Interviewer: The target is bile acid 7-alpha dehydratase from Actinomycetes.

Target sequence: MSVSPSPETLDADLARRLARMEAVESIKALKHRYFRACDAKDPKGFRDCFIAAGSALDYGELGAFDADGMAAVFESIALKQVDGKHVILDMHHGLHPDITIIDDTTASGRWTLQFRQVNLVEKTETVSTGEYTDEYVIEDGAWKIATCRFDRIWSITRPIDDSCRITQ

Starting minibinder: RRRRLTAEDASTVLRRLRRIADENGLSEDEGFSAASNFFSAFMHGFYDDDDLDEIDEILAMPD

Structure prediction before any mutation:
Amino acid sequence: MSVSPSPETLDADLARRLARMEAVESIKALKHRYFRACDAKDPKGFRDCFIAAGSALDYGELGAFDADGMAAVFESIALKQVDGKHVILDMHHGLHPDITIIDDTTASGRWTLQFRQVNLVEKTETVSTGEYTDEYVIEDGAWKIATCRFDRIWSITRPIDDSCRITQ
Amino acid sequence: RRRRLTAEDASTVLRRLRRIADENGLSEDEGFSAASNFFSAFMHGFYDDDDLDEIDEILAMPD
């Protein structure tokens, strides 16, 4: 004979489950803001996705940055325009999120990335794919990225020539 | 396997790439393009062993 939970135990269990579902959706929204900030060349939006101190951004064999260091890169190089237009055209497609809530304040996630870039200076087109491995924490009542690791699976870079029509 | 770069290493590479561009008479936009290409390739995994060797050479340069 099974034991039915009390109304108070069931209410607490449902509230916990709802909170975890809401956390997953908030973390997805957080990572979407990360991608949009990157594509929009928005270093403030990028920086705001990370914890205030102690972040670790690891984009492969070349090591790790903190969020302040990477945002400074955005400010110094990614915002440059030629004739009012960006010359590095990026698009991040984050796919297949696998988000695990560890406790009330910590979570982890994995995202498949399909990244596309057109470089109008070097005249190249790139597709790069890989996987993000992220750790998330609550800071001041909001989910933030504490660590962000990207591991490439494969990439293809091809030259473009004048036969390619590029519309901005 | 190569050692992992730090944020200080990345800042050093960026600074030295800009110096190399200036010393070779490249415009500000050309120096910006070189630095932008470096970080874009790192962030998105489309670098190769020649790029990594170049980074090591840049990091070995005097200030």

Designer: Every structure and binding outcome here is a computed prediction, not a measurement.

Interviewer: What comes of changing the binder's serine 36 to valine, histidine 44 to aspartate and leucine 52 to aspartate?

Designer: That variant is predicted to bind worse than the start. Positions 36 and 44 sit in the second helix, and 52 in the third. Neither design has a reliable placement on the target, so contacts cannot explain the result.

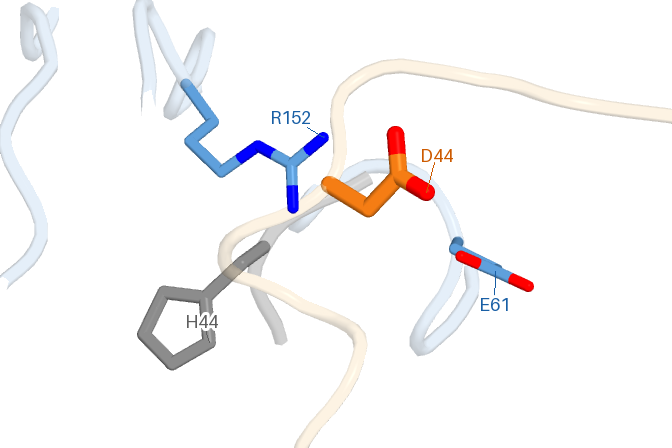
Histidine 44 to aspartate, with the old binder overlaid on the new pose, the old side chain gray, the new one orange, and target Glu61 and Arg152 blue. Dashes in these pictures mark polar contacts in a single prediction; the discussion ignores those that don't recur across predictions.

Interviewer: And tyrosine 47 to asparagine, in a binder loop?

Designer: The swap is predicted to be harmful. It trades an aromatic ring for a small amide, but how either version meets the target is uncertain.

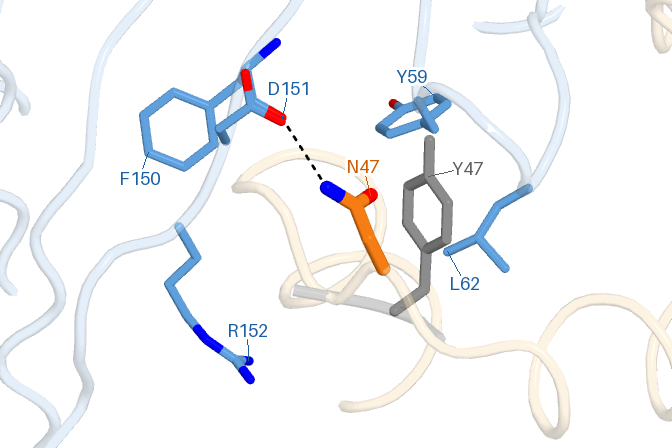
Tyrosine 47 to asparagine, with target Tyr59, Leu62 and Arg152, and the old binder overlaid on the new pose.

Interviewer: What about arginine 4 to isoleucine, phenylalanine 42 to valine and methionine 43 to leucine?

Designer: Together they are predicted to bind worse than the start. The binder's opening loop loses a charge and its second helix has two nonpolar side chains reshaped, with no dependable pose to show which matters.

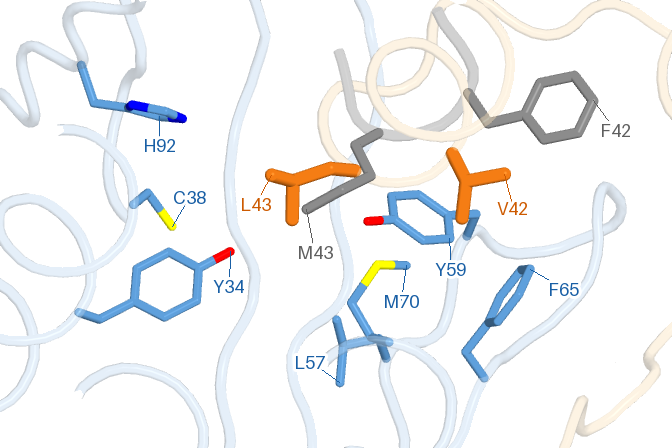
Methionine 43 to leucine and phenylalanine 42 to valine, with target Tyr59, Phe65 and Met70.

Interviewer: Leucine 5 to asparagine, with histidine 44 to tyrosine?

Designer: The pair is predicted to be harmful. The opening loop becomes more polar and the second helix gains a larger ring, but the binder's placement stays unresolved.

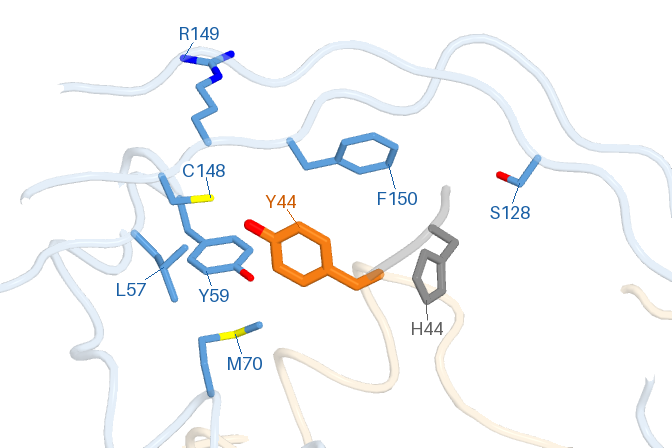
Histidine 44 to tyrosine, with target Tyr59, Ser128 and Phe150.

Interviewer: How does phenylalanine 39 to asparagine fare alone?

Designer: It is predicted to bind worse. Removing a large hydrophobic group from the second helix may cost useful packing, though there are no trustworthy contacts to confirm that.

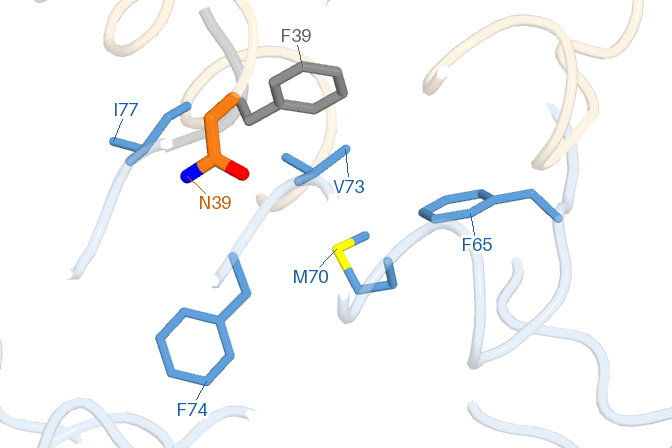
Phenylalanine 39 to asparagine, with target Val73, Phe74 and Ile77.

Interviewer: And arginine 1 to histidine, arginine 4 to histidine and phenylalanine 42 to glutamate?

Designer: These are also predicted to be harmful, so the start remains the best design so far. The opening loop loses positive charge and the second helix gains an acid, in a pose too uncertain to interpret.

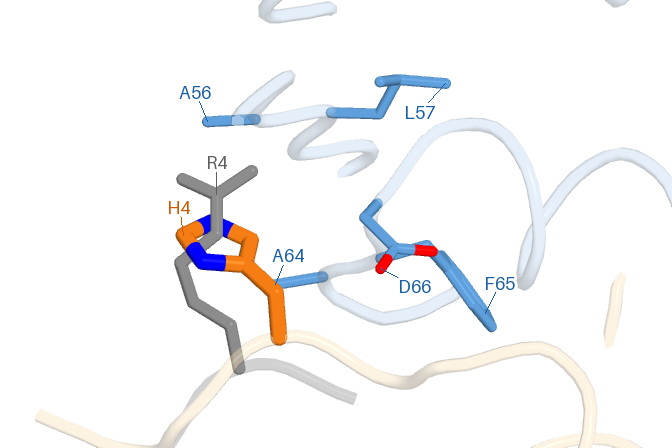
Arginine 4 to histidine, with target Ala64, Phe65 and Asp66, and the old binder overlaid on the new pose.

Interviewer: What does arginine 18 to glutamine do in the first helix?

Designer: It is predicted to be harmless, leaving binding about the same. The binder can now be placed, but its Gln18 only grazes target Lys80, and the swap is not kept.

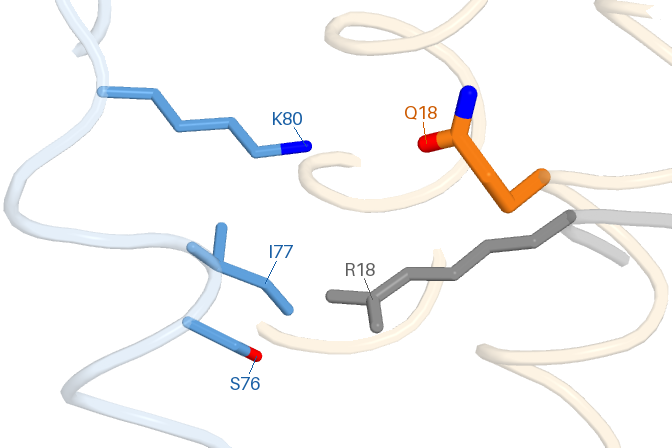
Arginine 18 to glutamine, with target Ser76, Ile77 and Lys80.

Interviewer: In the same helix, what about serine 11 to leucine?

Designer: This variant is predicted to bind far better and becomes the best design so far. Where the start has no settled pose, binder Leu11 now rests against Val73 on a target helix. Leucine probably covers that nonpolar surface in a way that small, polar serine cannot.

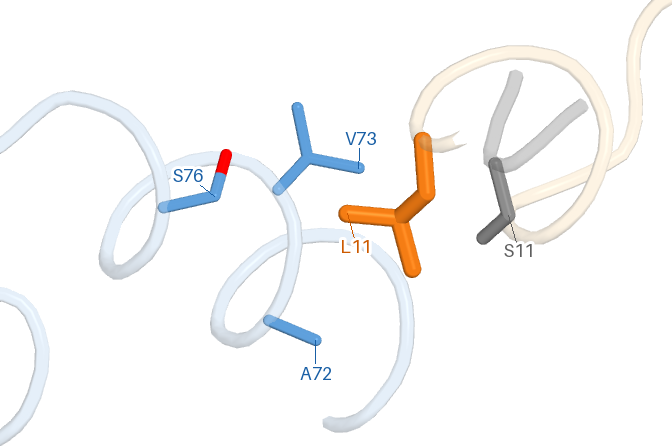
Serine 11 to leucine, with target Ala72, Val73 and Ser76.

Interviewer: Building on that, what happens with leucine 5 to glycine?

Designer: It is predicted to bind far worse. Binder Leu5 lies against target Leu62 and shares a backbone hydrogen bond with it. Glycine keeps that bond and adds one to target Ala64, but loses the packing. Other contacts shift too, including the loss of binder Arg4's bond to target Gly63. Backbone bonds apparently cannot make up for the missing side chain and a floppier loop.

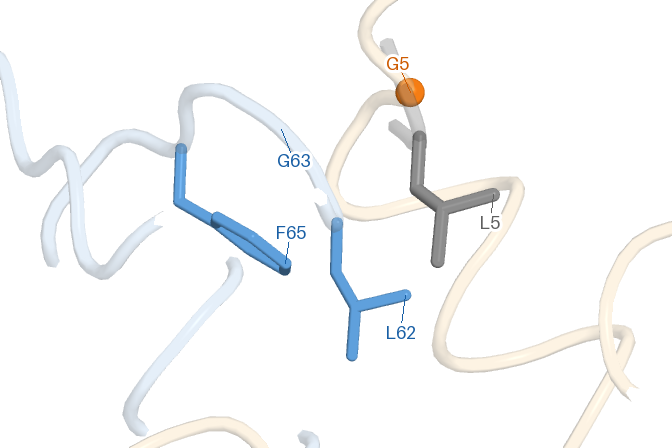
Leucine 5 to glycine, with target Leu62, Gly63 and Phe65.

Interviewer: And leucine 11 to glutamate?

Designer: That is predicted to be very harmful. The binder loses its defined pose, and with it the contact on target Val73. A carboxylate is costly to bury against valine, which supports the idea that this position needs a nonpolar side chain.

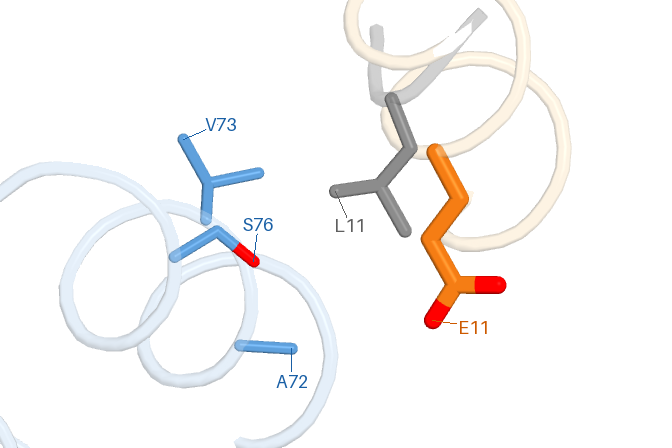
Leucine 11 to glutamate, with target Ala72, Val73 and Ser76.

Interviewer: What of leucine 14 to isoleucine together with phenylalanine 32 to glutamate?

Designer: The variant is predicted to bind far better, and both swaps carry forward. In the first helix, position 14 touches target Ile77 either way. In the second, Phe32 meets target Ile77 and Val87, whereas Glu32 lies along target Lys80, Val82 and Val87. Binder Glu28 and Asp29 also gain contacts with target Val82 and Val121, respectively. An acid may suit the nearby lysine, but neither swap can be credited alone.

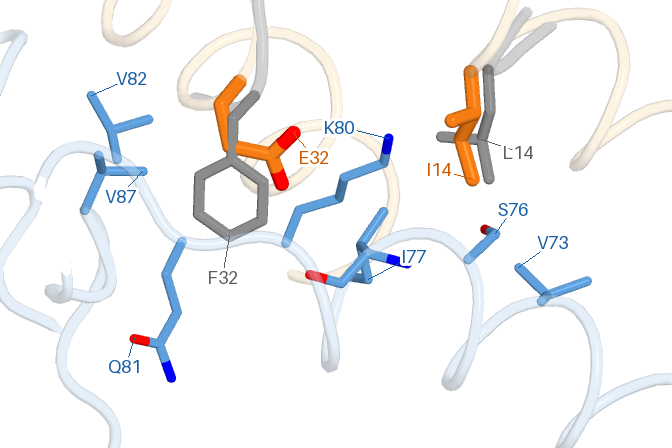
Phenylalanine 32 to glutamate and leucine 14 to isoleucine, with target Ile77, Lys80, Val82 and Val87.

Interviewer: Within the second helix, how about aspartate 29 to alanine, alanine 41 to glutamine and phenylalanine 42 to leucine?

Designer: This is predicted to bind better, making it the best design so far. Binder position 42 moves from target Glu61 and Leu62 to Leu62 and Phe65, plausibly a better hydrophobic match. Ala29 only skims the target valines that aspartate leaned on, and Gln41 brushes target Leu62, where alanine had no steady partner. Binder Ile55 also reaches that leucine, although backbone hydrogen bonds to target Ser128 and Arg152 disappear. Each swap's share is unknown.

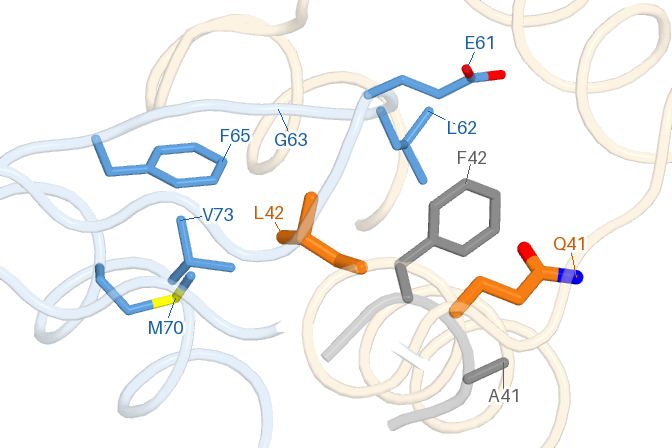
Phenylalanine 42 to leucine and alanine 41 to glutamine, with target Glu61, Leu62 and Phe65.

Interviewer: What follows from leucine 11 to isoleucine with glutamate 32 to asparagine?

Designer: The pair is predicted to be harmful. Binder Ile11 still meets target Val73 and adds Ala72, but Asn32 keeps only target Lys80, letting go of Val82 and Val87. Binder Glu28 also loses its salt bridge to that lysine. Those losses may be responsible, though isoleucine could contribute.

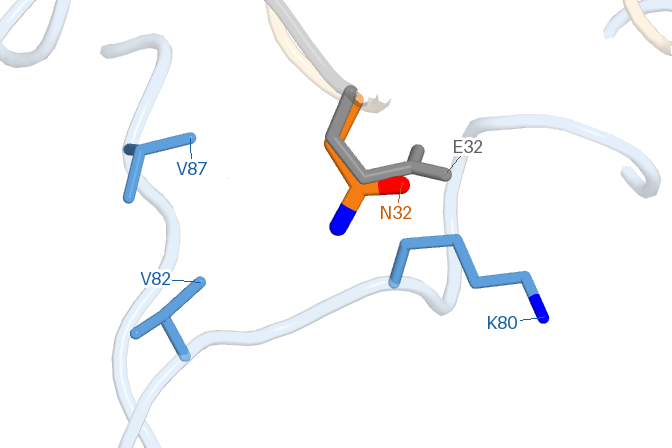
Glutamate 32 to asparagine, with target Lys80, Val82 and Val87.

Interviewer: And arginine 18 to tyrosine with histidine 44 to leucine?

Designer: That variant is predicted to bind worse. Binder Arg18 hydrogen-bonds to the backbone of target Ser76, and binder His44 to target His92. Their replacements offer only packing, tyrosine against target Ile77 and Lys80, leucine against target Phe115 and Phe150. The polar bonds may be worth more, although the opening loop also loses hydrogen bonds and binder Glu28 its salt bridge.

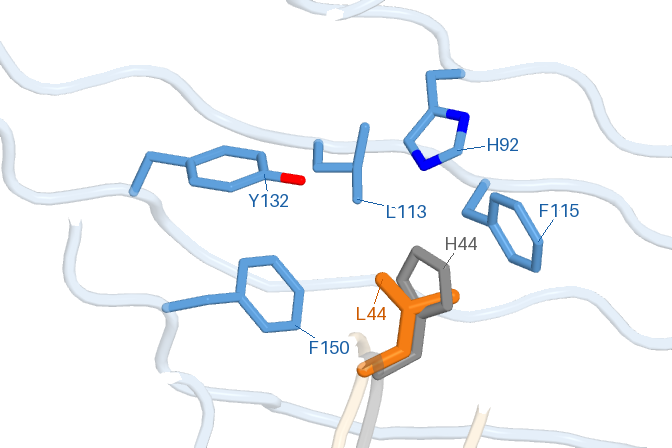
Histidine 44 to leucine, with target His92, Phe115 and Phe150.

Interviewer: How do arginine 4 to tyrosine, glutamate 32 to tryptophan and methionine 43 to valine fare?

Designer: They are predicted to be very harmful. Binder Arg4 forms a salt bridge with target Asp58 and hydrogen bonds to the target backbone at Gly60 and Gly63, while tyrosine makes only glancing contact. Trp32 trades target Val82 and Val87 for Ile77, and Val43 retains methionine's target partners, Tyr59 and Met70. Losing the arginine's network is a plausible cause, but it is not isolated here.

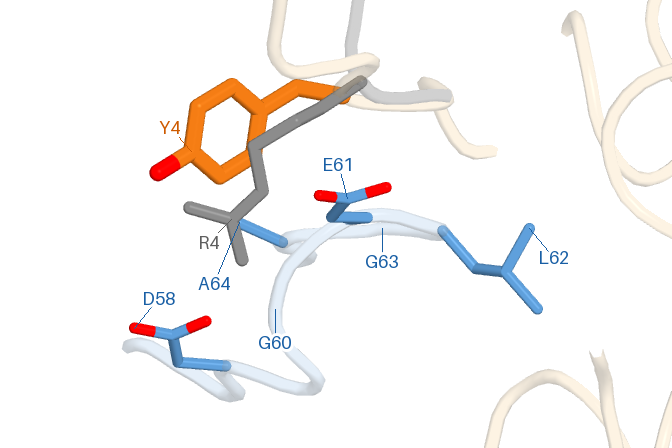
Arginine 4 to tyrosine, with target Asp58, Gly60 and Gly63.

Interviewer: What about leucine 11 to lysine and glutamate 32 to histidine?

Designer: The result is predicted to bind far worse. Binder Lys11 still reaches target Val73, but brings a charge to a nonpolar spot. His32 meets target Ile77 and Lys80, giving up Val82 and Val87 as well as the negative charge. Either swap could account for the drop.

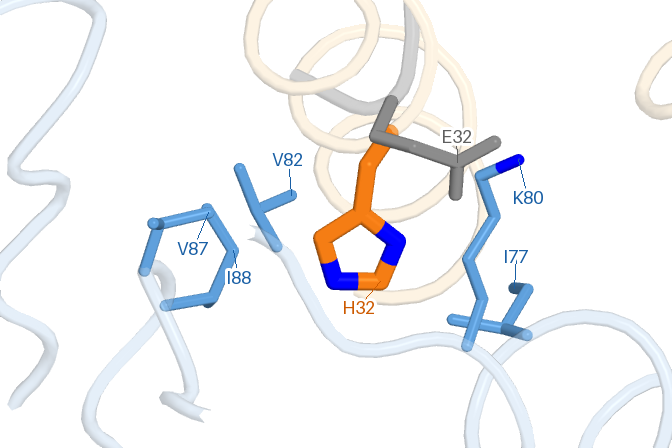
Glutamate 32 to histidine, with target Ile77, Lys80, Val82 and Val87.

Interviewer: And alanine 29 to tyrosine?

Designer: It is predicted to bind worse. Where alanine hardly makes contact, tyrosine presses against target Val82, Asp83 and Val121 and hydrogen-bonds to Asp83. Elsewhere, however, binder Arg4 loses target Gly63, and binder Phe46 loses target Ser128. The bulky ring may shift the whole binder, so that local gains carry a distant cost.

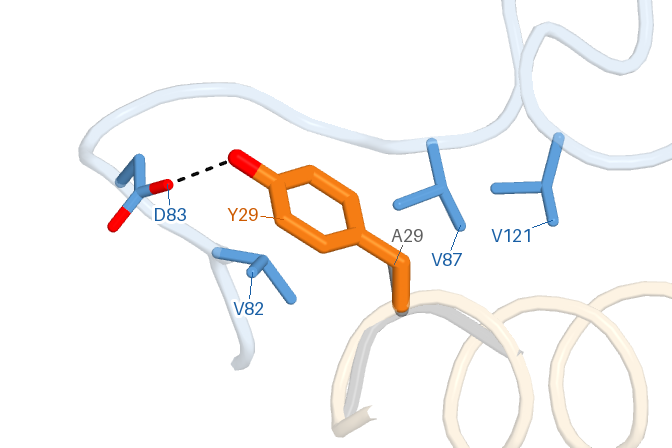
Alanine 29 to tyrosine, with target Val82, Asp83 and Val121.

Interviewer: Which design comes out best overall?

Designer: The one combining serine 11 to leucine, leucine 14 to isoleucine, aspartate 29 to alanine, phenylalanine 32 to glutamate, alanine 41 to glutamine and phenylalanine 42 to leucine. It is predicted to bind far better than the start, with a confidently modelled interface.

Its sequence: RRRRLTAEDALTVIRRLRRIADENGLSEAEGESAASNFFSQLMHGFYDDDDLDEIDEILAMPD

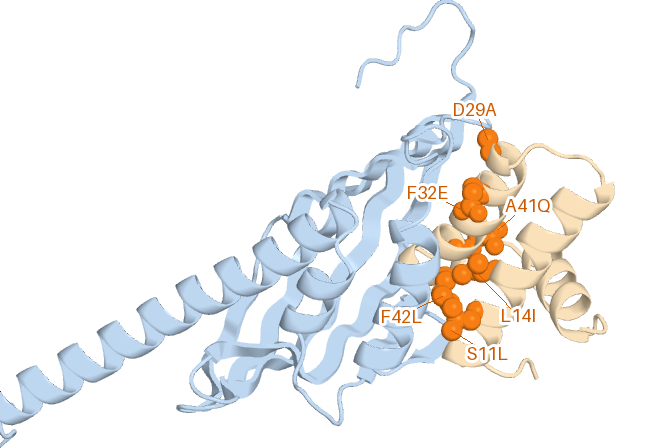
The final complex, with the target pale blue, the binder pale orange and side chains that differ from the start as orange spheres.

Interviewer: What does this target want from a binder?

Designer: The predictions favor nonpolar side chains along the target helix bearing Val73 and Ile77, supplied by binder Leu11, Ile14 and Phe39. Leucine at 11 has the clearest support. Binder Leu5, Leu42, Tyr47 and Ile55 gather around target Leu62, while binder Met43 covers target Tyr59 and Met70, and binder Phe46 meets target Phe115.

Around that core, they favor matched polar partners: arginine at binder position 4 for target Asp58, arginine at 18 for the target's Ser76 backbone, glutamates at 28 and 32 near target Lys80, and histidine at 44 for target His92. These preferences are less certain, since they rest on modelled contacts and combined swaps.

They argue against a small polar or charged residue at binder position 11, glycine at 5 and a bulky ring at 29, and more tentatively against trading salt bridges and hydrogen bonds for extra packing.